Client: The target is a pentapeptide repeat-containing protein from Limosilactobacillus: MQTEFSRKVVLSVVKTYEDQEFNQVTQGATELSDLKFVDCQFNNCRFEDLTLTNVQFQECSFSHCTIANVTTTFSAGRNLQFEQCNLIGISWGELVIDKYSLVIDRLTNSLLKYNNFIGMELPNFSFTTNEILNSNFEDCNLQKAQFNGCELADTQFISDDLRRADFTAAHNYFVDLQTSRIEKASFSFPDVMGLLESLDIKIKADCKI

The starting minibinder is: DTPEDRELRADLREWQAAYRRGVARLANATDPEHSAFNARQVRAQERQGAVLRAKMRRHREEKARAQ

In silico complex, binder last:
Amino acid sequence: MQTEFSRKVVLSVVKTYEDQEFNQVTQGATELSDLKFVDCQFNNCRFEDLTLTNVQFQECSFSHCTIANVTTTFSAGRNLQFEQCNLIGISWGELVIDKYSLVIDRLTNSLLKYNNFIGMELPNFSFTTNEILNSNFEDCNLQKAQFNGCELADTQFISDDLRRADFTAAHNYFVDLQTSRIEKASFSFPDVMGLLESLDIKIKADCKI
Amino acid sequence: DTPEDRELRADLREWQAAYRRGVARLANATDPEHSAFNARQVRAQERQGAVLRAKMRRHREEKARAQ
Repeated sequence: MQTEFSRKVVLSVVKTYEDQEFNQVTQGATELSDLKFVDCQFNNCRFEDLTLTNVQFQECSFSHCTIANVTTTFSAGRNLQFEQCNLIGISWGELVIDKYSLVIDRLTNSLLKYNNFIGMELPNFSFTTNEILNSNFEDCNLQKAQFNGCELADTQFISDDLRRADFTAAHNYFVDLQTSRIEKASFSFPDVMGLLESLDIKIKADCKI
Repeated sequence: DTPEDRELRADLREWQAAYRRGVARLANATDPEHSAFNARQVRAQERQGAVLRAKMRRHREEKARAQ
């Protein structure tokens, strides 16, 4: 008899917080386990250097929060909203339940640094209004995703499906053209010239029109 | 010590913290499915670190020329 393996393992009774509002909570340098947050609001909270084991977030909103270096082993997120947050060192793919659910429902006016989006389904998702720095999108479905106006300094797109994605007015992106699909994606001049960087070619300054 | 020097040092500390936790997670994984995913995460973090180090080298070179 084969047992289907799940990304989530529930080993004990889960303590559940429902419809709670958490204001100005600071929590760090510790381990939290076997928790479930449903329809919770986190305002002006600071969560740093946490190890989360078997923790679920469903329908939660984070406003003006700093979330840095949080490990999410056996954890999951569904329909999360982030507004005016600092998100540092987050591994978003760890929170995916399956390909039919969204980890992130909305992300606005936030700073992302050293984030990893690996193996995620994000078609039509809007990343506008955010700064996404030194982060990685790898093996993602980003068809029709919106990066309009984003600062993307040191952020890399590798092996991504970016067909019809919108990068107009976006800056400093790196797209590996050898592994990513960009058919019908939108870009602005002159930033679009940065796409050539992944092709390992020489561009001489003395070229004519 | 310039404002950019301070920003780069802060970036280095933030990246190092994320990297240490990623490596620790990979080393302590007891779930085979998550071990493979964690290895991909650590490799991505290593690429991020390489980009940061290159940026720091360029900054040092620019300061040296400006003296």

Consultant: All structures and binding changes here are computed predictions, not laboratory measurements.

Client: Would the binder's p.Glu14Arg variant bind less well than the starting design?

Consultant: No, it is predicted to bind about as well, so the start remains the current lead. In helix 1, Glu14 pairs with target Lys113 and rests against Ile88 and Tyr114. Arginine pairs with target Glu48 instead but approaches the positive Arg46, so attraction and repulsion may cancel.

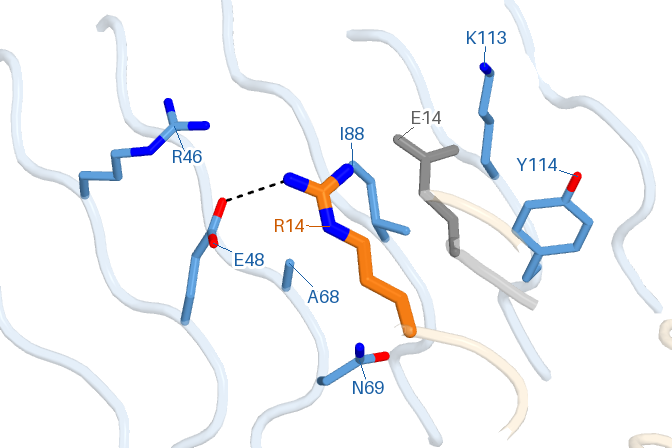
The p.Glu14Arg site, with the old side chain gray, the new one orange, and target residues including Arg46, Glu48 and Lys113 blue. Here and below, any dashes link polar atoms that lie close in one sampled model; the text goes by what most predictions agree on, which may be fewer bonds.

Client: Does p.Phe37Asp bind less or more avidly than the current lead?

Consultant: Far less avidly, by prediction. Phe37, in helix 2, lies against target Gly93, Glu94 and Ile118. The aspartate variant cannot be placed reliably; losing the ring and bringing negative charge toward Glu94 are plausible causes.

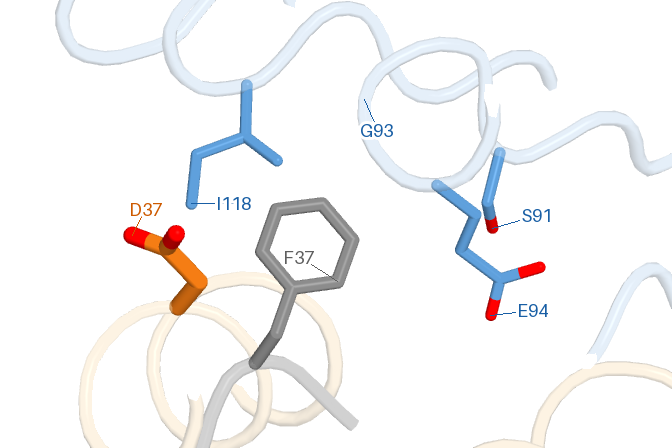
The p.Phe37Asp site with target Ser91, Gly93, Glu94 and Ile118.

Client: Does p.Glu14Leu tend to improve or spoil binding?

Consultant: It tends to improve predicted binding, and joins the current lead. Leucine keeps the contact with target Ile88 and adds a backbone hydrogen bond to Asn69, while binder Glu7 takes over the salt bridge to target Lys113. A nonpolar side chain probably suits Ile88 better than either charge.

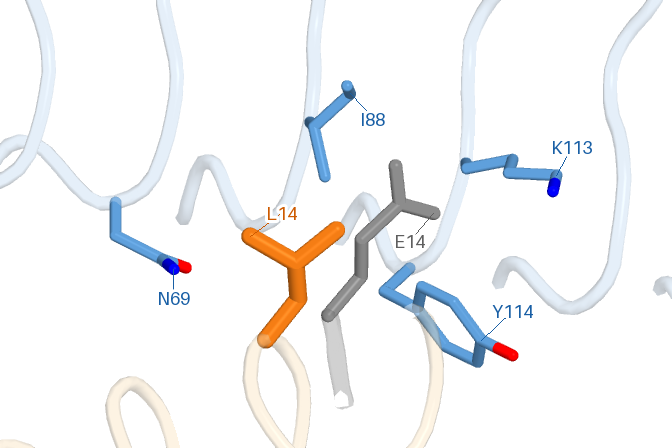
The p.Glu14Leu site with target Asn69, Ile88, Lys113 and Tyr114.

Client: Would p.Ser35Arg bind less well than the current lead?

Consultant: No, about as well in the model, so serine stays. Neither side chain at this helix 2 position makes lasting contact with the target.

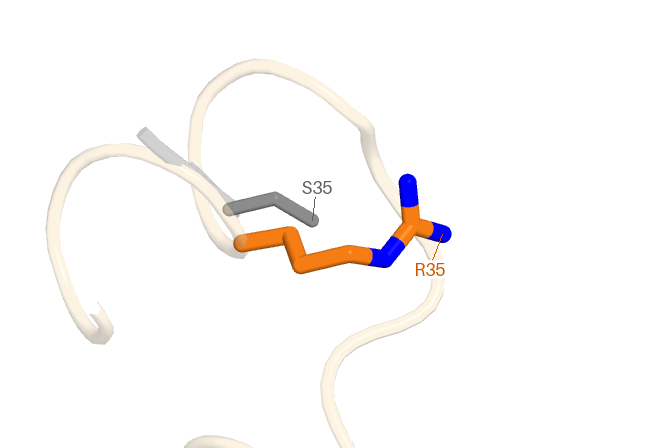
The p.Ser35Arg site, with no target residue near enough to show.

Client: Is p.Asp11Glu a less or more avid binder?

Consultant: Equally avid, by prediction, and it is not kept. From helix 1, either acid forms a salt bridge with target Lys113 and a hydrogen bond with Tyr114, suggesting that the carboxylate matters more than its reach.

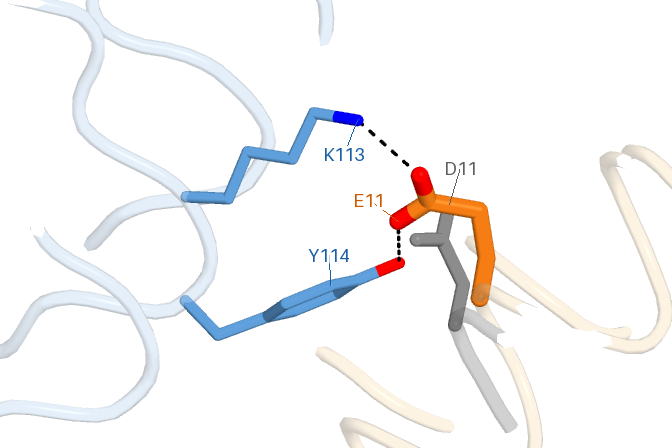
The p.Asp11Glu site with target Lys113 and Tyr114.

Client: Does p.Glu7Asp help or harm binding?

Consultant: Seemingly neither, as modelled, so glutamate stays. The shorter acid loses the salt bridge to target Lys113. That link appears dispensable, perhaps because binder Asp11, a turn along helix 1, engages the same lysine.

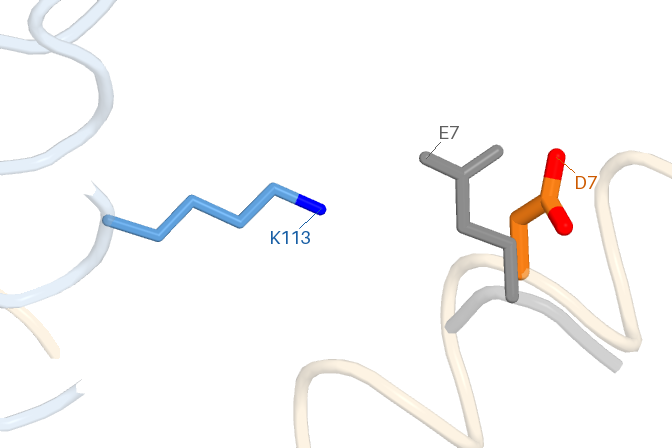
The p.Glu7Asp site with target Lys113.

Client: Would p.Phe37Val bind less well?

Consultant: Yes, it is predicted to bind less well, and is dropped. Valine keeps none of the ring's contacts with target Gly93, Glu94 and Ile118. Being hydrophobic is apparently insufficient without the size to reach this patch.

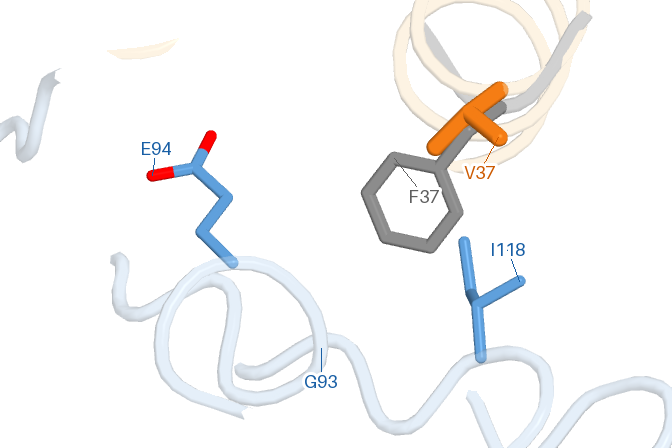
The p.Phe37Val site with target Gly93, Glu94 and Ile118.

Client: Does p.Asp11Trp bind less or more avidly?

Consultant: Far less avidly in the prediction, so aspartate stays. No dependable binding arrangement emerges. Tryptophan cannot replace the salt bridge to target Lys113, and its bulk may fit poorly beside Tyr114.

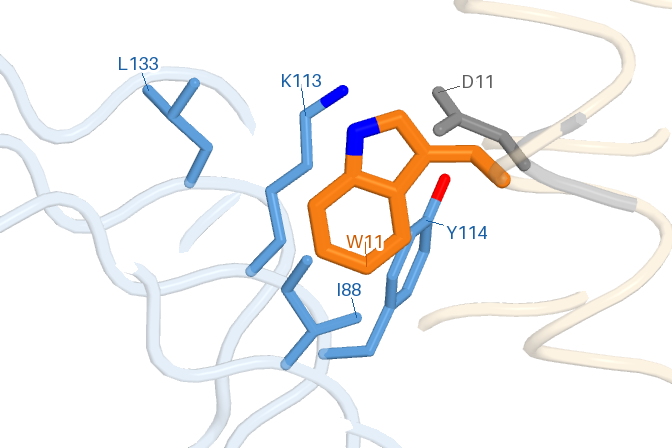
The p.Asp11Trp variant laid onto the earlier design's pose, with target Ile88, Lys113, Tyr114 and Leu133.

Client: Does p.Asn38Leu tend to improve or spoil binding?

Consultant: It improves computed binding and is carried forward. Asn38, in helix 2, has no lasting target contact, and leucine only grazes target Glu94. The contacts do not explain the gain.

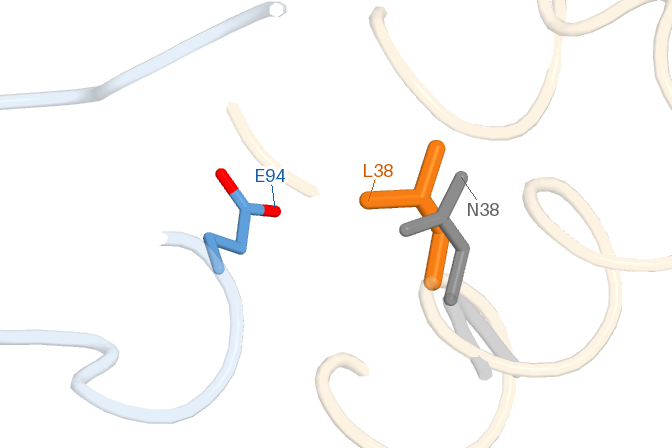
The p.Asn38Leu site with target Glu94.

Client: Would p.Val51Glu bind less well than the current lead?

Consultant: Yes, less well according to the model, so valine stays. In helix 2, Val51 sits against target Asn134 and Asp154. Glutamate puts its negative charge beside that aspartate, probably causing repulsion, and binder Gln48 loses a backbone hydrogen bond to target Asn134.

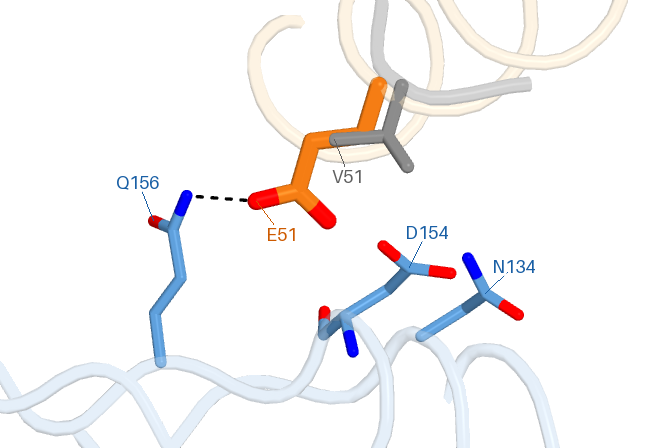
The p.Val51Glu site with target Asn134, Asp154 and Gln156.

Client: Is p.Lys55Leu less or more avid?

Consultant: Equally avid, as predicted, and it is not adopted. Lysine forms a salt bridge from helix 2 to target Asp154, which leucine merely brushes. That pair seems to add little, as is common for salt bridges exposed to water.

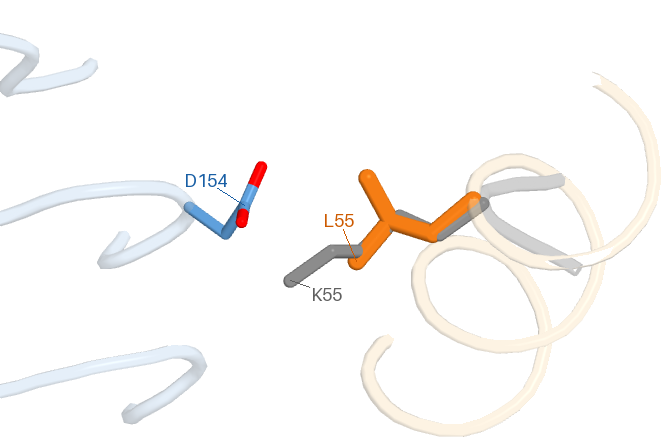
The p.Lys55Leu site with target Asp154.

Client: Does p.Gln41Leu strengthen or weaken binding?

Consultant: It is expected to strengthen it, and enters the current lead. Gln41, in helix 2, hydrogen-bonds to target Ser91, whereas leucine nestles against Ser91, Asn116 and Ile118. Binder Leu14 and Trp15 also gain contact with target Tyr114. Broader packing plausibly outweighs the polar links lost, including binder Glu7's salt bridge.

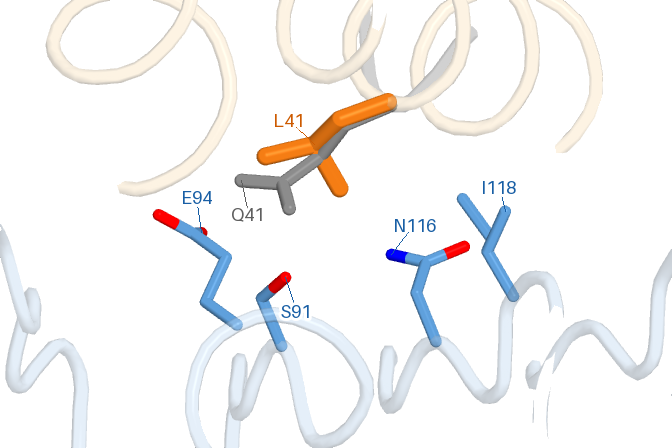
The p.Gln41Leu site with target Ser91, Glu94, Asn116 and Ile118.

Client: Would p.Ala18Ile bind less well?

Consultant: No, it is predicted to bind better, and becomes the current lead. Ala18, in helix 1, hardly reaches target Asn69. Isoleucine fits against Asn69, Gly89 and Tyr114, probably filling space that the methyl group leaves empty. Binder Asp11 also regains its hydrogen bond to target Tyr114.

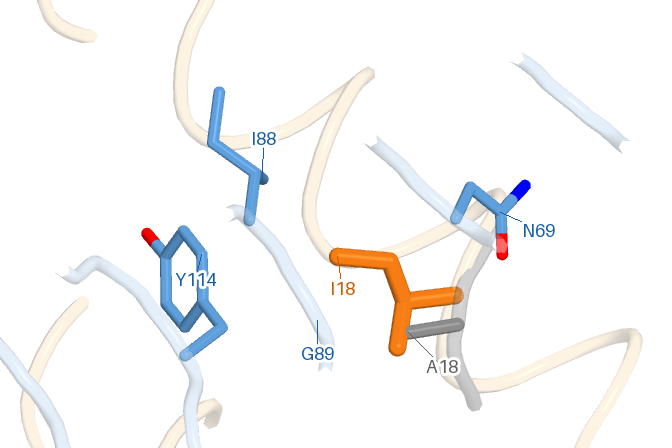
The p.Ala18Ile site with target Asn69, Ile88, Gly89 and Tyr114.

Client: Does p.Phe37Tyr bind less or more avidly?

Consultant: Equally avidly in the model, so phenylalanine stays. Tyrosine preserves the packing against target Gly93, Glu94 and Ile118, adding hydrogen bonds to Ser91 and the Glu94 backbone. The ring seems to be what counts; the new bonds may only repay the cost of stripping water from the hydroxyl.

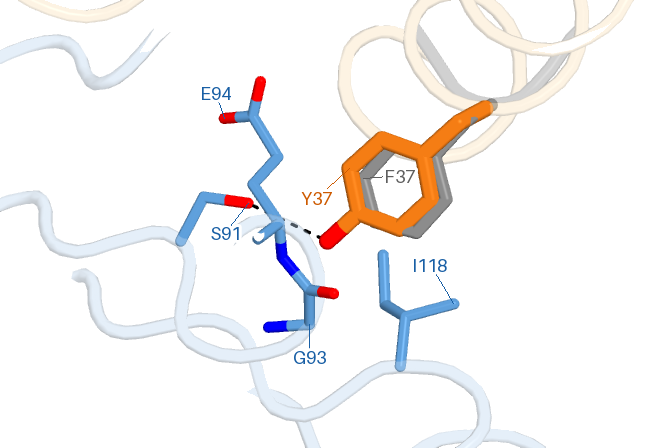
The p.Phe37Tyr site with target Ser91, Gly93, Glu94 and Ile118.

Client: Does p.Ala17Arg tend to improve or spoil binding?

Consultant: It seems to do neither in the prediction, and is left out. Ala17, in helix 1, only skims target Asn69. Arginine forms a salt bridge with target Asp49, but immobilizing a long, flexible side chain may offset the benefit.

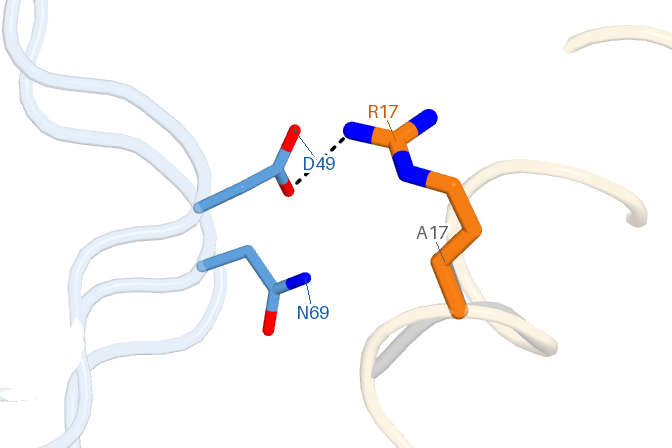
The p.Ala17Arg site with target Asp49 and Asn69.

Client: Would p.Ala17Leu bind less well?

Consultant: No, about as well by prediction, so alanine stays. Leucine likewise scarcely meets target Asn69, and its extra bulk apparently finds nothing to cover.

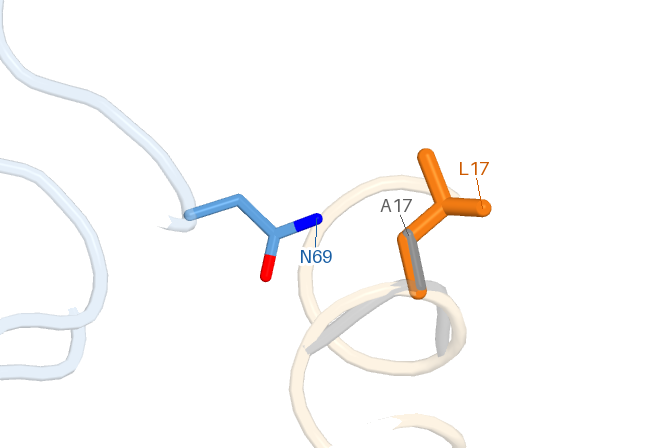
The p.Ala17Leu site with target Asn69.

Client: Which design ranks highest overall?

Consultant: The p.Glu14Leu/p.Ala18Ile/p.Asn38Leu/p.Gln41Leu variant, which has a confidently modelled interface and is predicted to bind far better than the start. Its sequence is: DTPEDRELRADLRLWQAIYRRGVARLANATDPEHSAFLARLVRAQERQGAVLRAKMRRHREEKARAQ

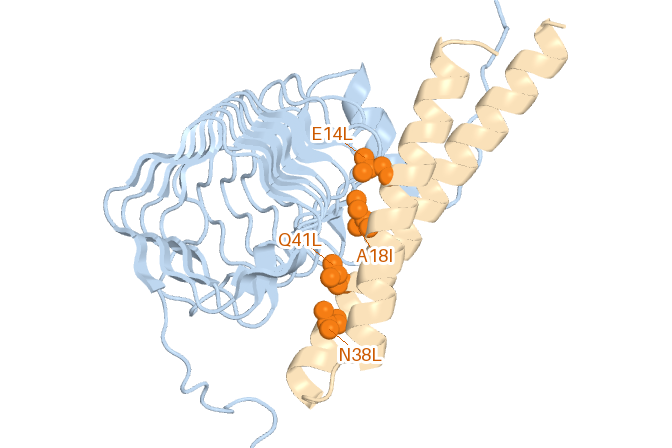
The final complex, with the target pale blue, the binder pale orange, and side chains differing from the start as orange spheres.

Client: What does this target want from a binder?

Consultant: The predictions favor nonpolar side chains that reach its surface: Leu14 against target Ile88 and Tyr114, Ile18 against target Asn69, Gly89 and Tyr114, and both Leu41 and an aromatic ring at binder position 37 against target Ile118. Binder Leu38 is also favored, for unclear reasons.

They also favor an acid at binder position 11, facing target Lys113. Other polar contacts persist, though no trial tests them: binder Arg21 with target Thr51 and Thr71, binder Arg40 and Arg47 with target Glu138, and binder Gln48 with target Asn116.

Extra salt bridges or hydrogen bonds do not necessarily bring a predicted gain, and the substitutions tried at binder positions 7, 17, 35 and 55 change little. On the binder, the predictions argue against a small or acidic residue at 37, tryptophan at 11, and negative charge at 51, beside target Asp154.